# Shaping a Nanobody Against an Anti-Sigma Factor Antagonist

The surface that the binder came to cover consisted of two helical stretches and an adjoining loop on the anti-sigma factor antagonist of *Amycolatopsis acidicola*. The binder was a 112-residue nanobody, with three variable loops, CDR1 to CDR3, on a supporting framework.

Target sequence: MSEFDEVRSLPVRATDLLRVRREDSASVVVLHFTGDIDLSTAGFLAEQLRLAEESAAPPASLVADLEGVGFLGSAGLMVLARQQEQCERRGIPFLIVGSSRAVVRSIEMAGLETVLRVVPTIQEALAV

Starting nanobody: EVQLVESGGGLVQAGGSLRLSCVASGITFGRNILAWYRQPPGNERDWVATISSRGTGYADSVKGRFTVSRDNAKNTLYLQMNSLEPEDTATYYCWDLFYDIWGQGTLVTVSS

Modelled complex:
Amino acid sequence: MSEFDEVRSLPVRATDLLRVRREDSASVVVLHFTGDIDLSTAGFLAEQLRLAEESAAPPASLVADLEGVGFLGSAGLMVLARQQEQCERRGIPFLIVGSSRAVVRSIEMAGLETVLRVVPTIQEALAV
Amino acid sequence: EVQLVESGGGLVQAGGSLRLSCVASGITFGRNILAWYRQPPGNERDWVATISSRGTGYADSVKGRFTVSRDNAKNTLYLQMNSLEPEDTATYYCWDLFYDIWGQGTLVTVSS
Repeated sequence: MSEFDEVRSLPVRATDLLRVRREDSASVVVLHFTGDIDLSTAGFLAEQLRLAEESAAPPASLVADLEGVGFLGSAGLMVLARQQEQCERRGIPFLIVGSSRAVVRSIEMAGLETVLRVVPTIQEALAV
Repeated sequence: EVQLVESGGGLVQAGGSLRLSCVASGITFGRNILAWYRQPPGNERDWVATISSRGTGYADSVKGRFTVSRDNAKNTLYLQMNSLEPEDTATYYCWDLFYDIWGQGTLVTVSS
């Protein structure tokens, strides 16, 4: 179970600007992102979420921890919204952890509060 | 080629109403997340309303006055704007989140 390794098949430049640490349990897969989510790293974000979703079968949850994210641009918002729709189709709860202005304001400014589920702490994401 | 075309803008007196339309070609709206933004003269684009399969959301400044809706059979997004105020003067844009495309905009001018 905990032998799942971080996937690193993405372009080196995307890896240099955005990193992920993955934690798996019986009920949840958590991805801890650190760096900036912009046009150059959105593909890396999408791939890591896709791989994690493949590992998470209902009723397991998928959590994207963005506490280490300093910038969340429109490309990242598109990835998160598409991931939410995909998880919904499979009955997999998808939650975003974020309390920073960079994350919370970006979601609010795009009007995605009704689409994305954002909680301020990992503990709250795990309680779902 | 995916295109969004807004229409329905114009000049209206304060207190009046307008309905904006956004027609898509090259895609079927289906499950797309769609939004209205507006850009007041000399300012940045501001979010106005969002519609998705889960429901609708509104900016505080328009809540209760504006209603977003969609007609998937016509591939059209609507914005019903009531009780218009001069501060609602802006170019209004529709946005398709999944394709990250914008329309060209339609100008709404609200006179006092």

All structures and outcomes were computed from models of the interface, not measured. Residue numbers run sequentially along each chain rather than following an antibody scheme. Each mutant was made from, and compared with, the best nanobody so far, called the current lead. The first lead was the starting design, which could not be placed reliably on the target.

## Mutant 1

The mutation p.Thr50Val altered a CDR2 threonine with no established contacts. The modelled interface deteriorated. Valine replaced a hydroxyl with a methyl group, but without a dependable pose the cause remained unknown.

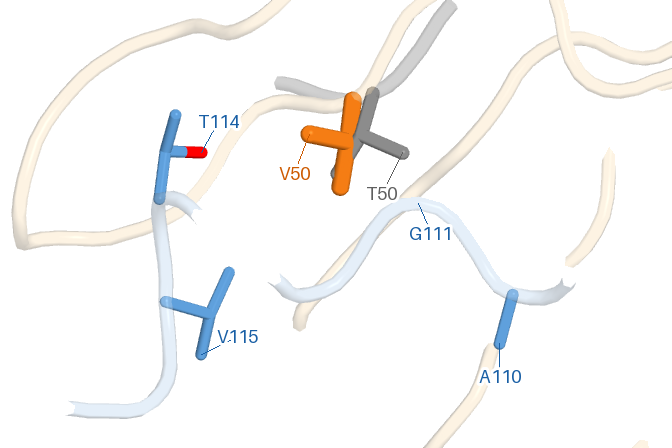
Binder mutation p.Thr50Val, with the old side chain gray, the new one orange, and target Ala110, Gly111, Thr114 and Val115 blue. The close-ups each come from a single predicted structure, whose polar contacts are dashed; the text goes by what most predictions agree on, which may be fewer bonds.

## Mutant 2

Also in CDR2, p.Ser53Asp put a negative charge on a position whose partners were unknown. The modelled interface deteriorated, and the placement stayed too uncertain to show why.

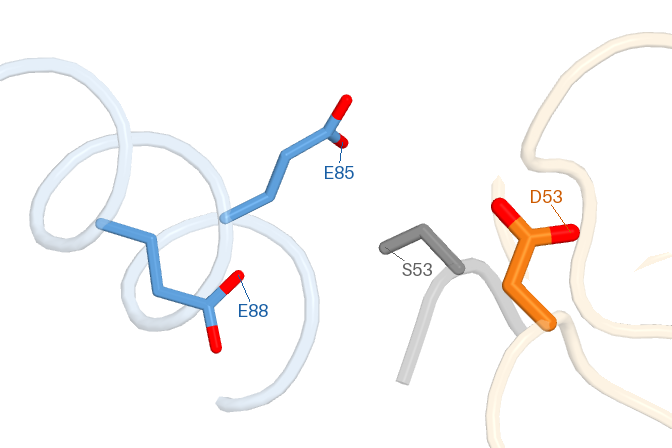
The p.Ser53Asp site with target Glu85 and Glu88.

## Mutant 3

The combination p.Arg31Gly + p.Ile33Val + p.Gly57Asn shrank two CDR1 residues and enlarged one in CDR2, none with known contacts. Deterioration of the modelled interface followed, with no reliable pose to implicate any one mutation.

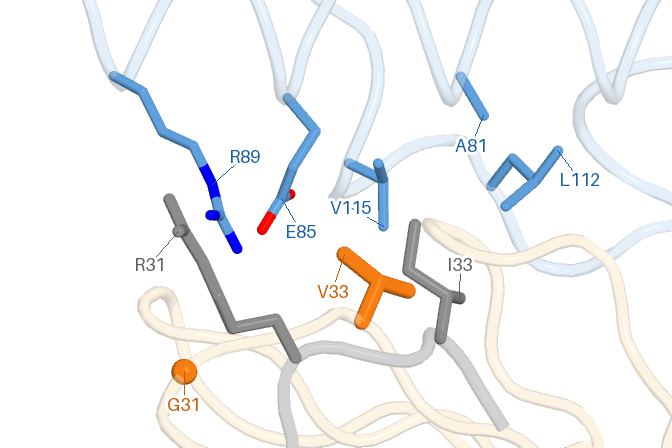
Mutations p.Ile33Val and p.Arg31Gly with target Ala81, Glu85, Leu112 and Val115.

## Mutant 4

In p.Arg31Gly + p.Gly57Asp, CDR1 lost a positive charge and CDR2 gained a negative one, again at unplaced positions. The modelled interface deteriorated without a structural explanation, leaving the starting design as the current lead.

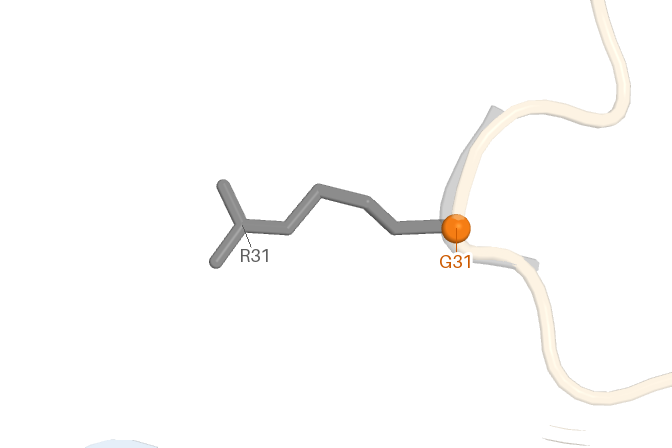
Mutation p.Arg31Gly, with the old binder laid onto the new pose.

## Mutant 5

With p.Phe98Met + p.Tyr99Lys, flexible side chains replaced two CDR3 aromatics that had no defined partners. The modelled interface improved, and this mutant became the current lead.

A credible pose emerged. Binder Met98 lay against target Arg82 and hydrogen-bonded to it through the backbone, while binder Lys99 only grazed it. Flexible chains may have fitted this helix better than rigid rings, although the two contributions could not be separated.

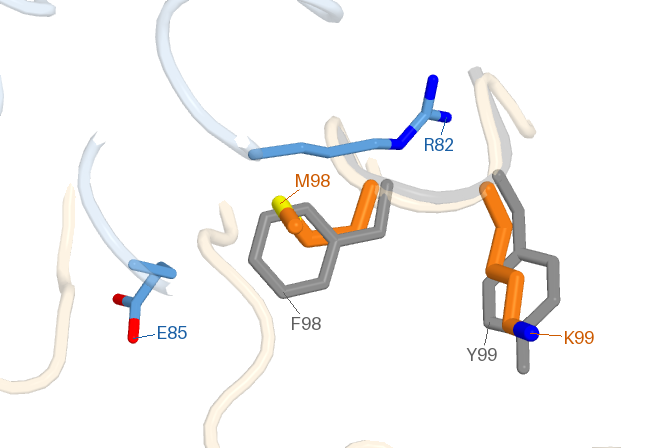
Mutations p.Phe98Met and p.Tyr99Lys with target Arg82 and Glu85.

## Mutant 6

The mutation p.Gly57Ile added a branched side chain where CDR2 had brushed target Thr114. The modelled interface deteriorated, and the pose became uncertain. Perhaps the loop, as arranged in this lead, could not accommodate the bulk.

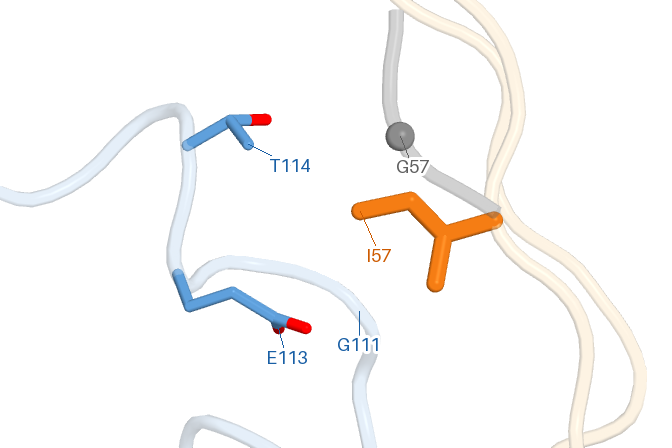
The p.Gly57Ile site with target Gly111, Glu113 and Thr114.

## Mutant 7

The set p.Thr50Ser + p.Arg54Lys + p.Gly57Asp lay within CDR2. Binder Thr50 had hydrogen-bonded to the backbone of target Gly111, Arg54 had rested on target Glu88 and Val115, and Gly57 had skimmed target Thr114. The modelled interface deteriorated sharply, leaving no trustworthy pose. Aspartate may have been unwelcome near the target's glutamates, but its effect was not isolated.

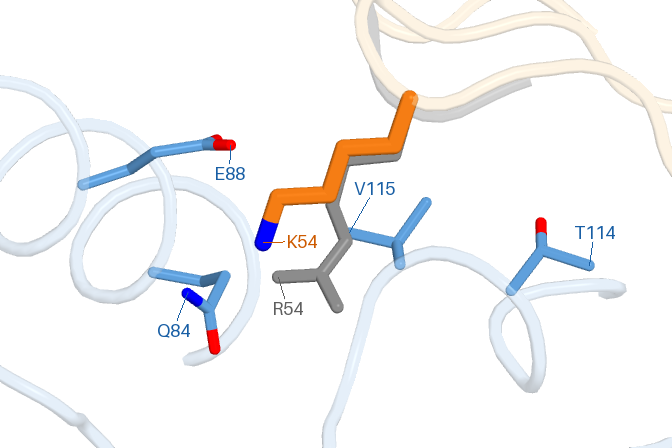
Mutation p.Arg54Lys, laid onto the earlier pose, with target Glu88, Thr114 and Val115.

## Mutant 8

All three loops changed in p.Arg31Tyr + p.Ser52Val + p.Leu97Tyr. Binder Arg31 and Ser52 had lightly touched target Glu85 and Val115, respectively, while Leu97 had nestled against target Met78 and Leu112. A large deterioration of the modelled interface resulted. Placement became unreliable, possibly because tyrosine was too large and polar for leucine's hydrophobic site.

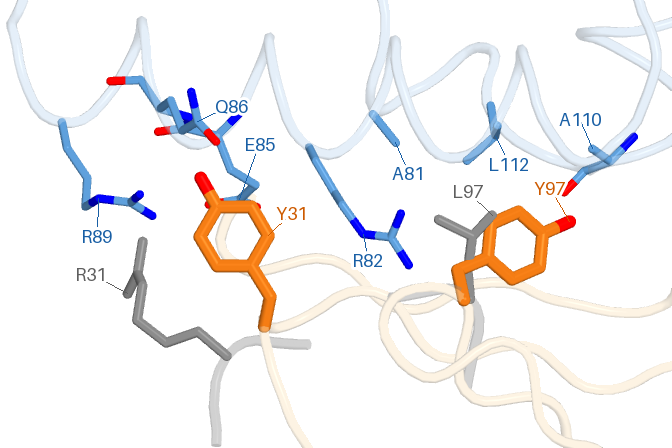
Mutations p.Leu97Tyr and p.Arg31Tyr, laid onto the earlier pose, with target Ala81, Arg82, Glu85 and Leu112.

## Mutant 9

The mutations p.Arg31Lys + p.Arg54Asn + p.Gly57Arg redistributed positive charge. Of the old residues, only Arg54 had made substantial contact, with target Glu88 and Val115. The modelled interface deteriorated markedly and the pose lost definition. Removing a long cationic side chain beside target Glu88 was one plausible cause.

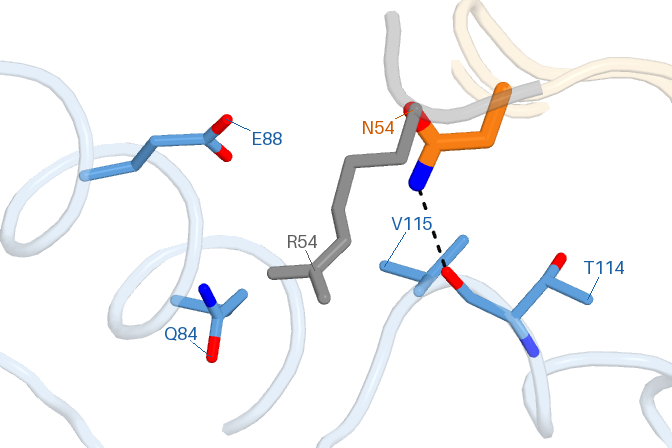
The p.Arg54Asn site with target Gln84, Glu88 and Val115.

## Mutant 10

In p.Ser52Tyr + p.Thr56Pro + p.Leu97Ile, the replaced serine and threonine had just reached target Val115 and Thr114, and the leucine had leaned on target Met78 and Leu112. The modelled interface deteriorated greatly, and new contacts could not be assigned. A bulky tyrosine or a backbone-restricting proline might have distorted CDR2.

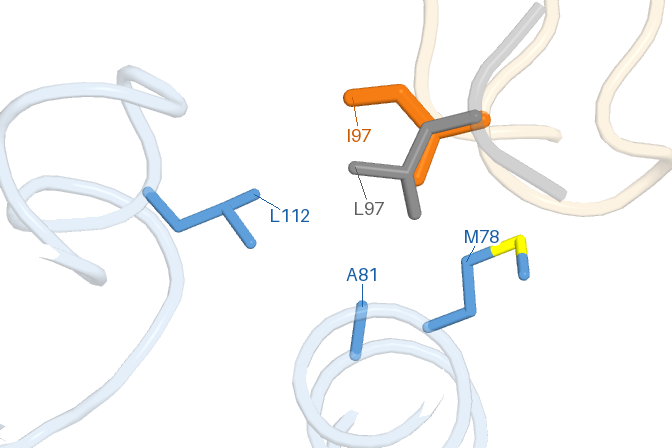
The p.Leu97Ile site with target Met78, Ala81 and Leu112.

## Mutant 11

The set p.Arg31Ser + p.Thr56Ile + p.Leu97Arg altered marginal contacts with target Glu85 and Thr114, along with the same leucine packing. The modelled interface deteriorated severely. No dependable pose remained, but arginine would probably have been costly to bury among hydrophobic residues.

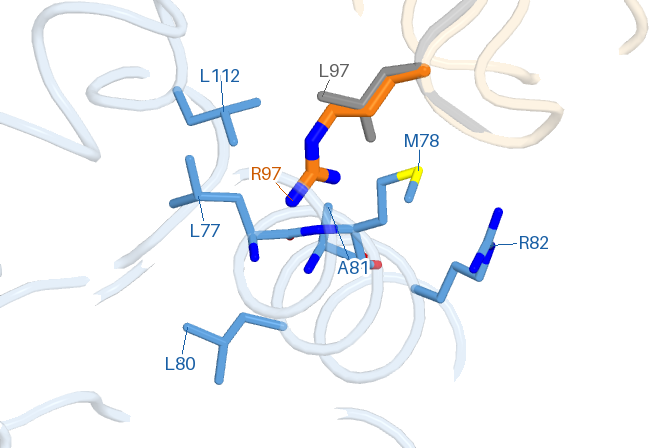
Mutation p.Leu97Arg, laid onto the earlier pose, with target Met78, Ala81, Arg82 and Leu112.

## Mutant 12

The pair p.Ser53Arg + p.Met98Asp replaced a serine hydrogen-bonded to target Glu85 and the methionine lying against target Arg82. The modelled interface deteriorated steeply, and the binder's position became unclear. Although both new charges complemented those target residues, that apparently did not make up for altered shape or packing.

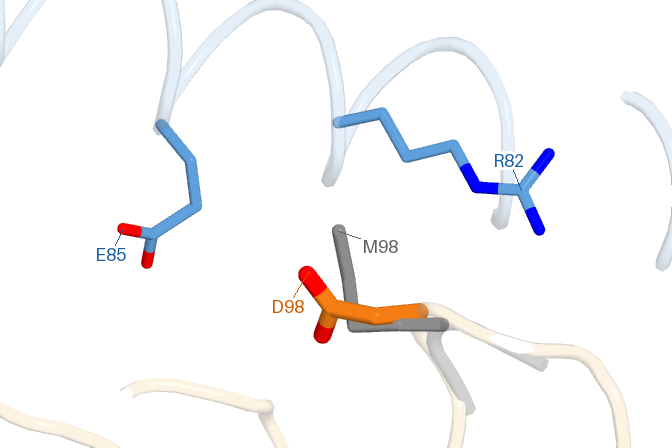
The p.Met98Asp site with target Arg82 and Glu85.

## Mutant 13

The mutation p.Asp100Asn neutralized a CDR3 residue that had sat against target Met78. The modelled interface improved, and the mutation joined the current lead.

Binder Asn100 kept that contact, and Trp95 now also met target Met78. Binder Leu97 left target Leu112, gaining packing with target Ala81 and a backbone hydrogen bond to target Arg82, while framework Tyr37 lost its bond to the backbone of target Met109. A neutral amide probably tolerated the nonpolar methionine better than a carboxylate, which is harder to strip of water.

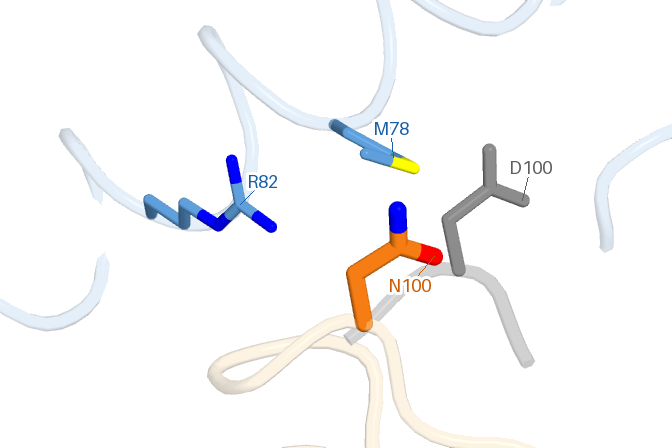
The p.Asp100Asn site with target Met78 and Arg82.

## Mutant 14

Two CDR2 residues grew in p.Ser52Met + p.Gly57Ile. Both had grazed target Thr114, and the serine had also brushed target Glu85 and Val115. The modelled interface deteriorated greatly, with no clear pose. Crowding seemed possible, as with the earlier enlargements of binder Ser52.

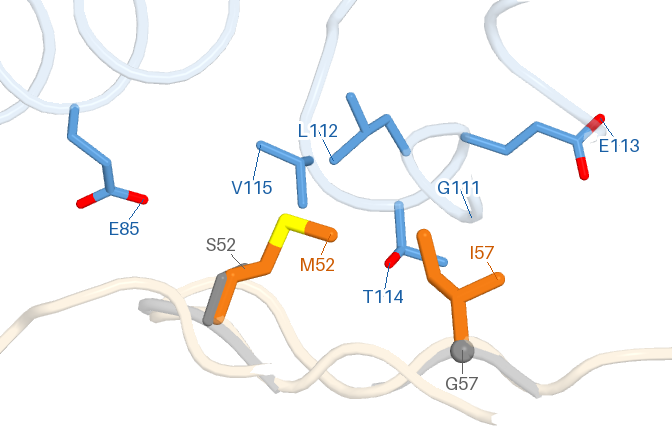
Mutations p.Ser52Met and p.Gly57Ile, laid onto the earlier pose, with target Glu85 and Gly111 to Val115.

## Mutant 15

The combination p.Ser52Val + p.Arg54Asp + p.Leu97Ala changed that serine and two more closely engaged residues. Binder Arg54 had lain against target Glu88 and Val115 and hydrogen-bonded to the target backbone at Thr114 and Val115. Binder Leu97 had engaged target Met78, Ala81 and Arg82.

The modelled interface deteriorated sharply. With no reliable pose, repulsion from target Glu88 and lost hydrophobic packing could only be suspected.

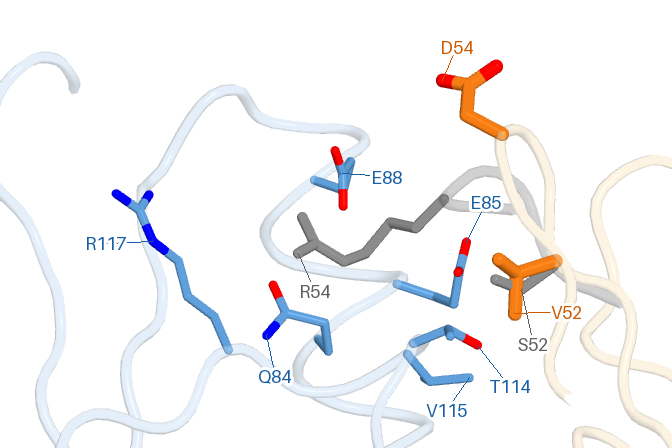
Mutations p.Arg54Asp and p.Ser52Val, laid onto the earlier pose, with target Glu85, Glu88, Thr114 and Val115.

## Mutant 16

The set p.Arg54Lys + p.Gly57Ile + p.Leu97Ile replaced the same arginine and leucine, plus the glycine bordering target Thr114. The modelled interface improved, and all three mutations entered the current lead.

The pose shifted. Binder Lys54 formed a salt bridge with target Glu88, Ile57 settled against target Gly111 and Glu113, and Ile97 met target Leu112. Binder Ile33 moved from target Ala81 to Leu112, while framework Trp47 packed against target Met109 and Tyr37 regained its bond to that residue's backbone. Binder Thr50 and Ser53 lost their hydrogen bonds to target Gly111 and Glu85.

Each mutation had appeared in a rejected mutant, p.Gly57Ile even alone. Their value therefore probably depended on the surrounding sequence and the shifted pose.

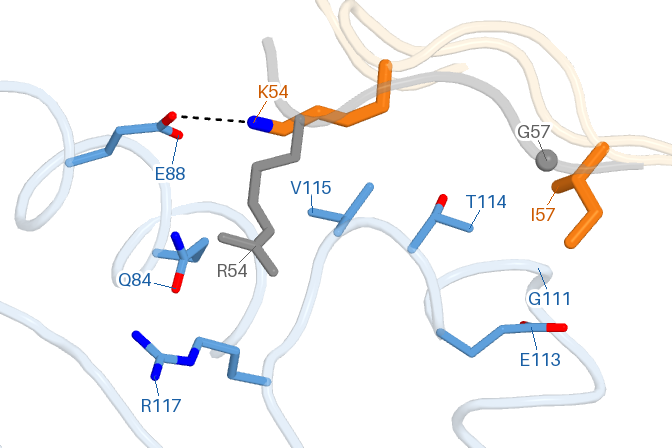
Mutations p.Arg54Lys and p.Gly57Ile with target Glu88, Gly111, Glu113 and Thr114.

## Mutant 17

Three starting residues returned in p.Lys54Arg + p.Ile57Gly + p.Met98Phe. The lysine had paired with target Glu88, the isoleucine had covered target Gly111 and Glu113, and the methionine had spanned target Ala81, Arg82 and Glu85. The modelled interface deteriorated markedly. Placement became uncertain, suggesting that at least one replaced residue had supported the shifted pose.

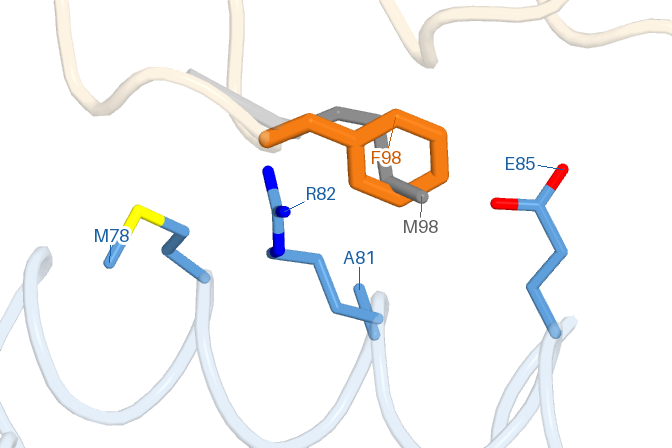
Mutation p.Met98Phe, laid onto the earlier pose, with target Ala81, Arg82 and Glu85.

## Mutant 18

In p.Thr28Ser + p.Arg31Gly + p.Lys99Asn, the two CDR1 residues had lacked persistent target contacts, and the CDR3 lysine had sat near the likewise positive target Arg82. The modelled interface improved, making this the current lead.

Binder Asn99 hydrogen-bonded to target Arg82, while the new CDR1 residues still had no steady partners. Exchanging repulsion for a hydrogen bond was the likeliest explanation, though that mutation was not tested alone.

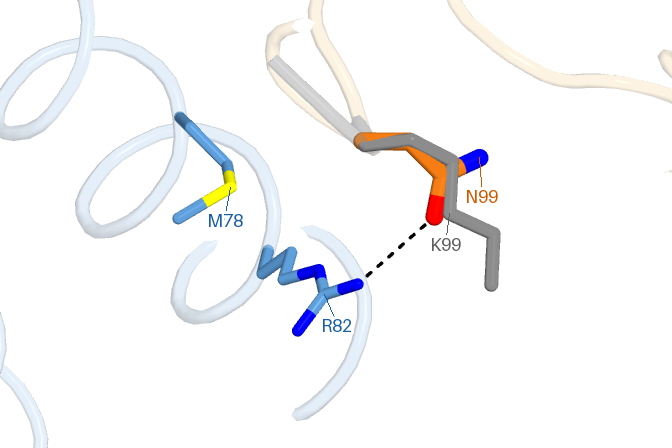
The p.Lys99Asn site with target Met78 and Arg82.

## The final design

Mutant 18 was the best overall, carrying forward the changes from mutants 5, 13 and 16, except that Asn99 superseded Lys99. Its modelled interface was confidently predicted and had improved greatly over the start.

Final nanobody: EVQLVESGGGLVQAGGSLRLSCVASGISFGGNILAWYRQPPGNERDWVATISSKGTIYADSVKGRFTVSRDNAKNTLYLQMNSLEPEDTATYYCWDIMNNIWGQGTLVTVSS

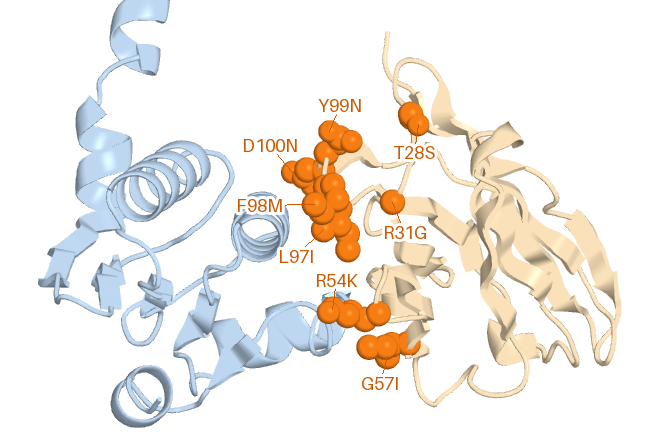
The final complex, with the target pale blue, the binder pale orange and side chains that differ from the start as orange spheres.

## What the target wanted from a binder

The predictions favored hydrophobic cover from target Met109 to Val115. Binder Ile33 and Ile97 met target Leu112, Trp47 covered target Met109 to Gly111, Trp95 bridged target Ser74 and Ala110, and Ile57 rested on target Glu113. Binder Tyr37 and Thr50, both bearing hydroxyls, hydrogen-bonded to the target backbone at Met109 and Ala110.

Along the helix bearing target Arg82, the models favored flexible Met98 and neutral amides in CDR3. Binder Asn99 bonded to that arginine, and Asn100 bonded to target Ser74 while lying against target Met78. Farther along, binder Lys54 supplied a positive partner for target Glu88.

The predictions argued against a negative charge at binder position 100 and, less directly, a positive one at 99. Enlarging position 52, removing the positive charge at 54, or placing tyrosine, arginine or alanine at 97 accompanied large deteriorations, though always alongside other mutations. Bulk at 57 was favored only together with Lys54 and Ile97, in the shifted pose.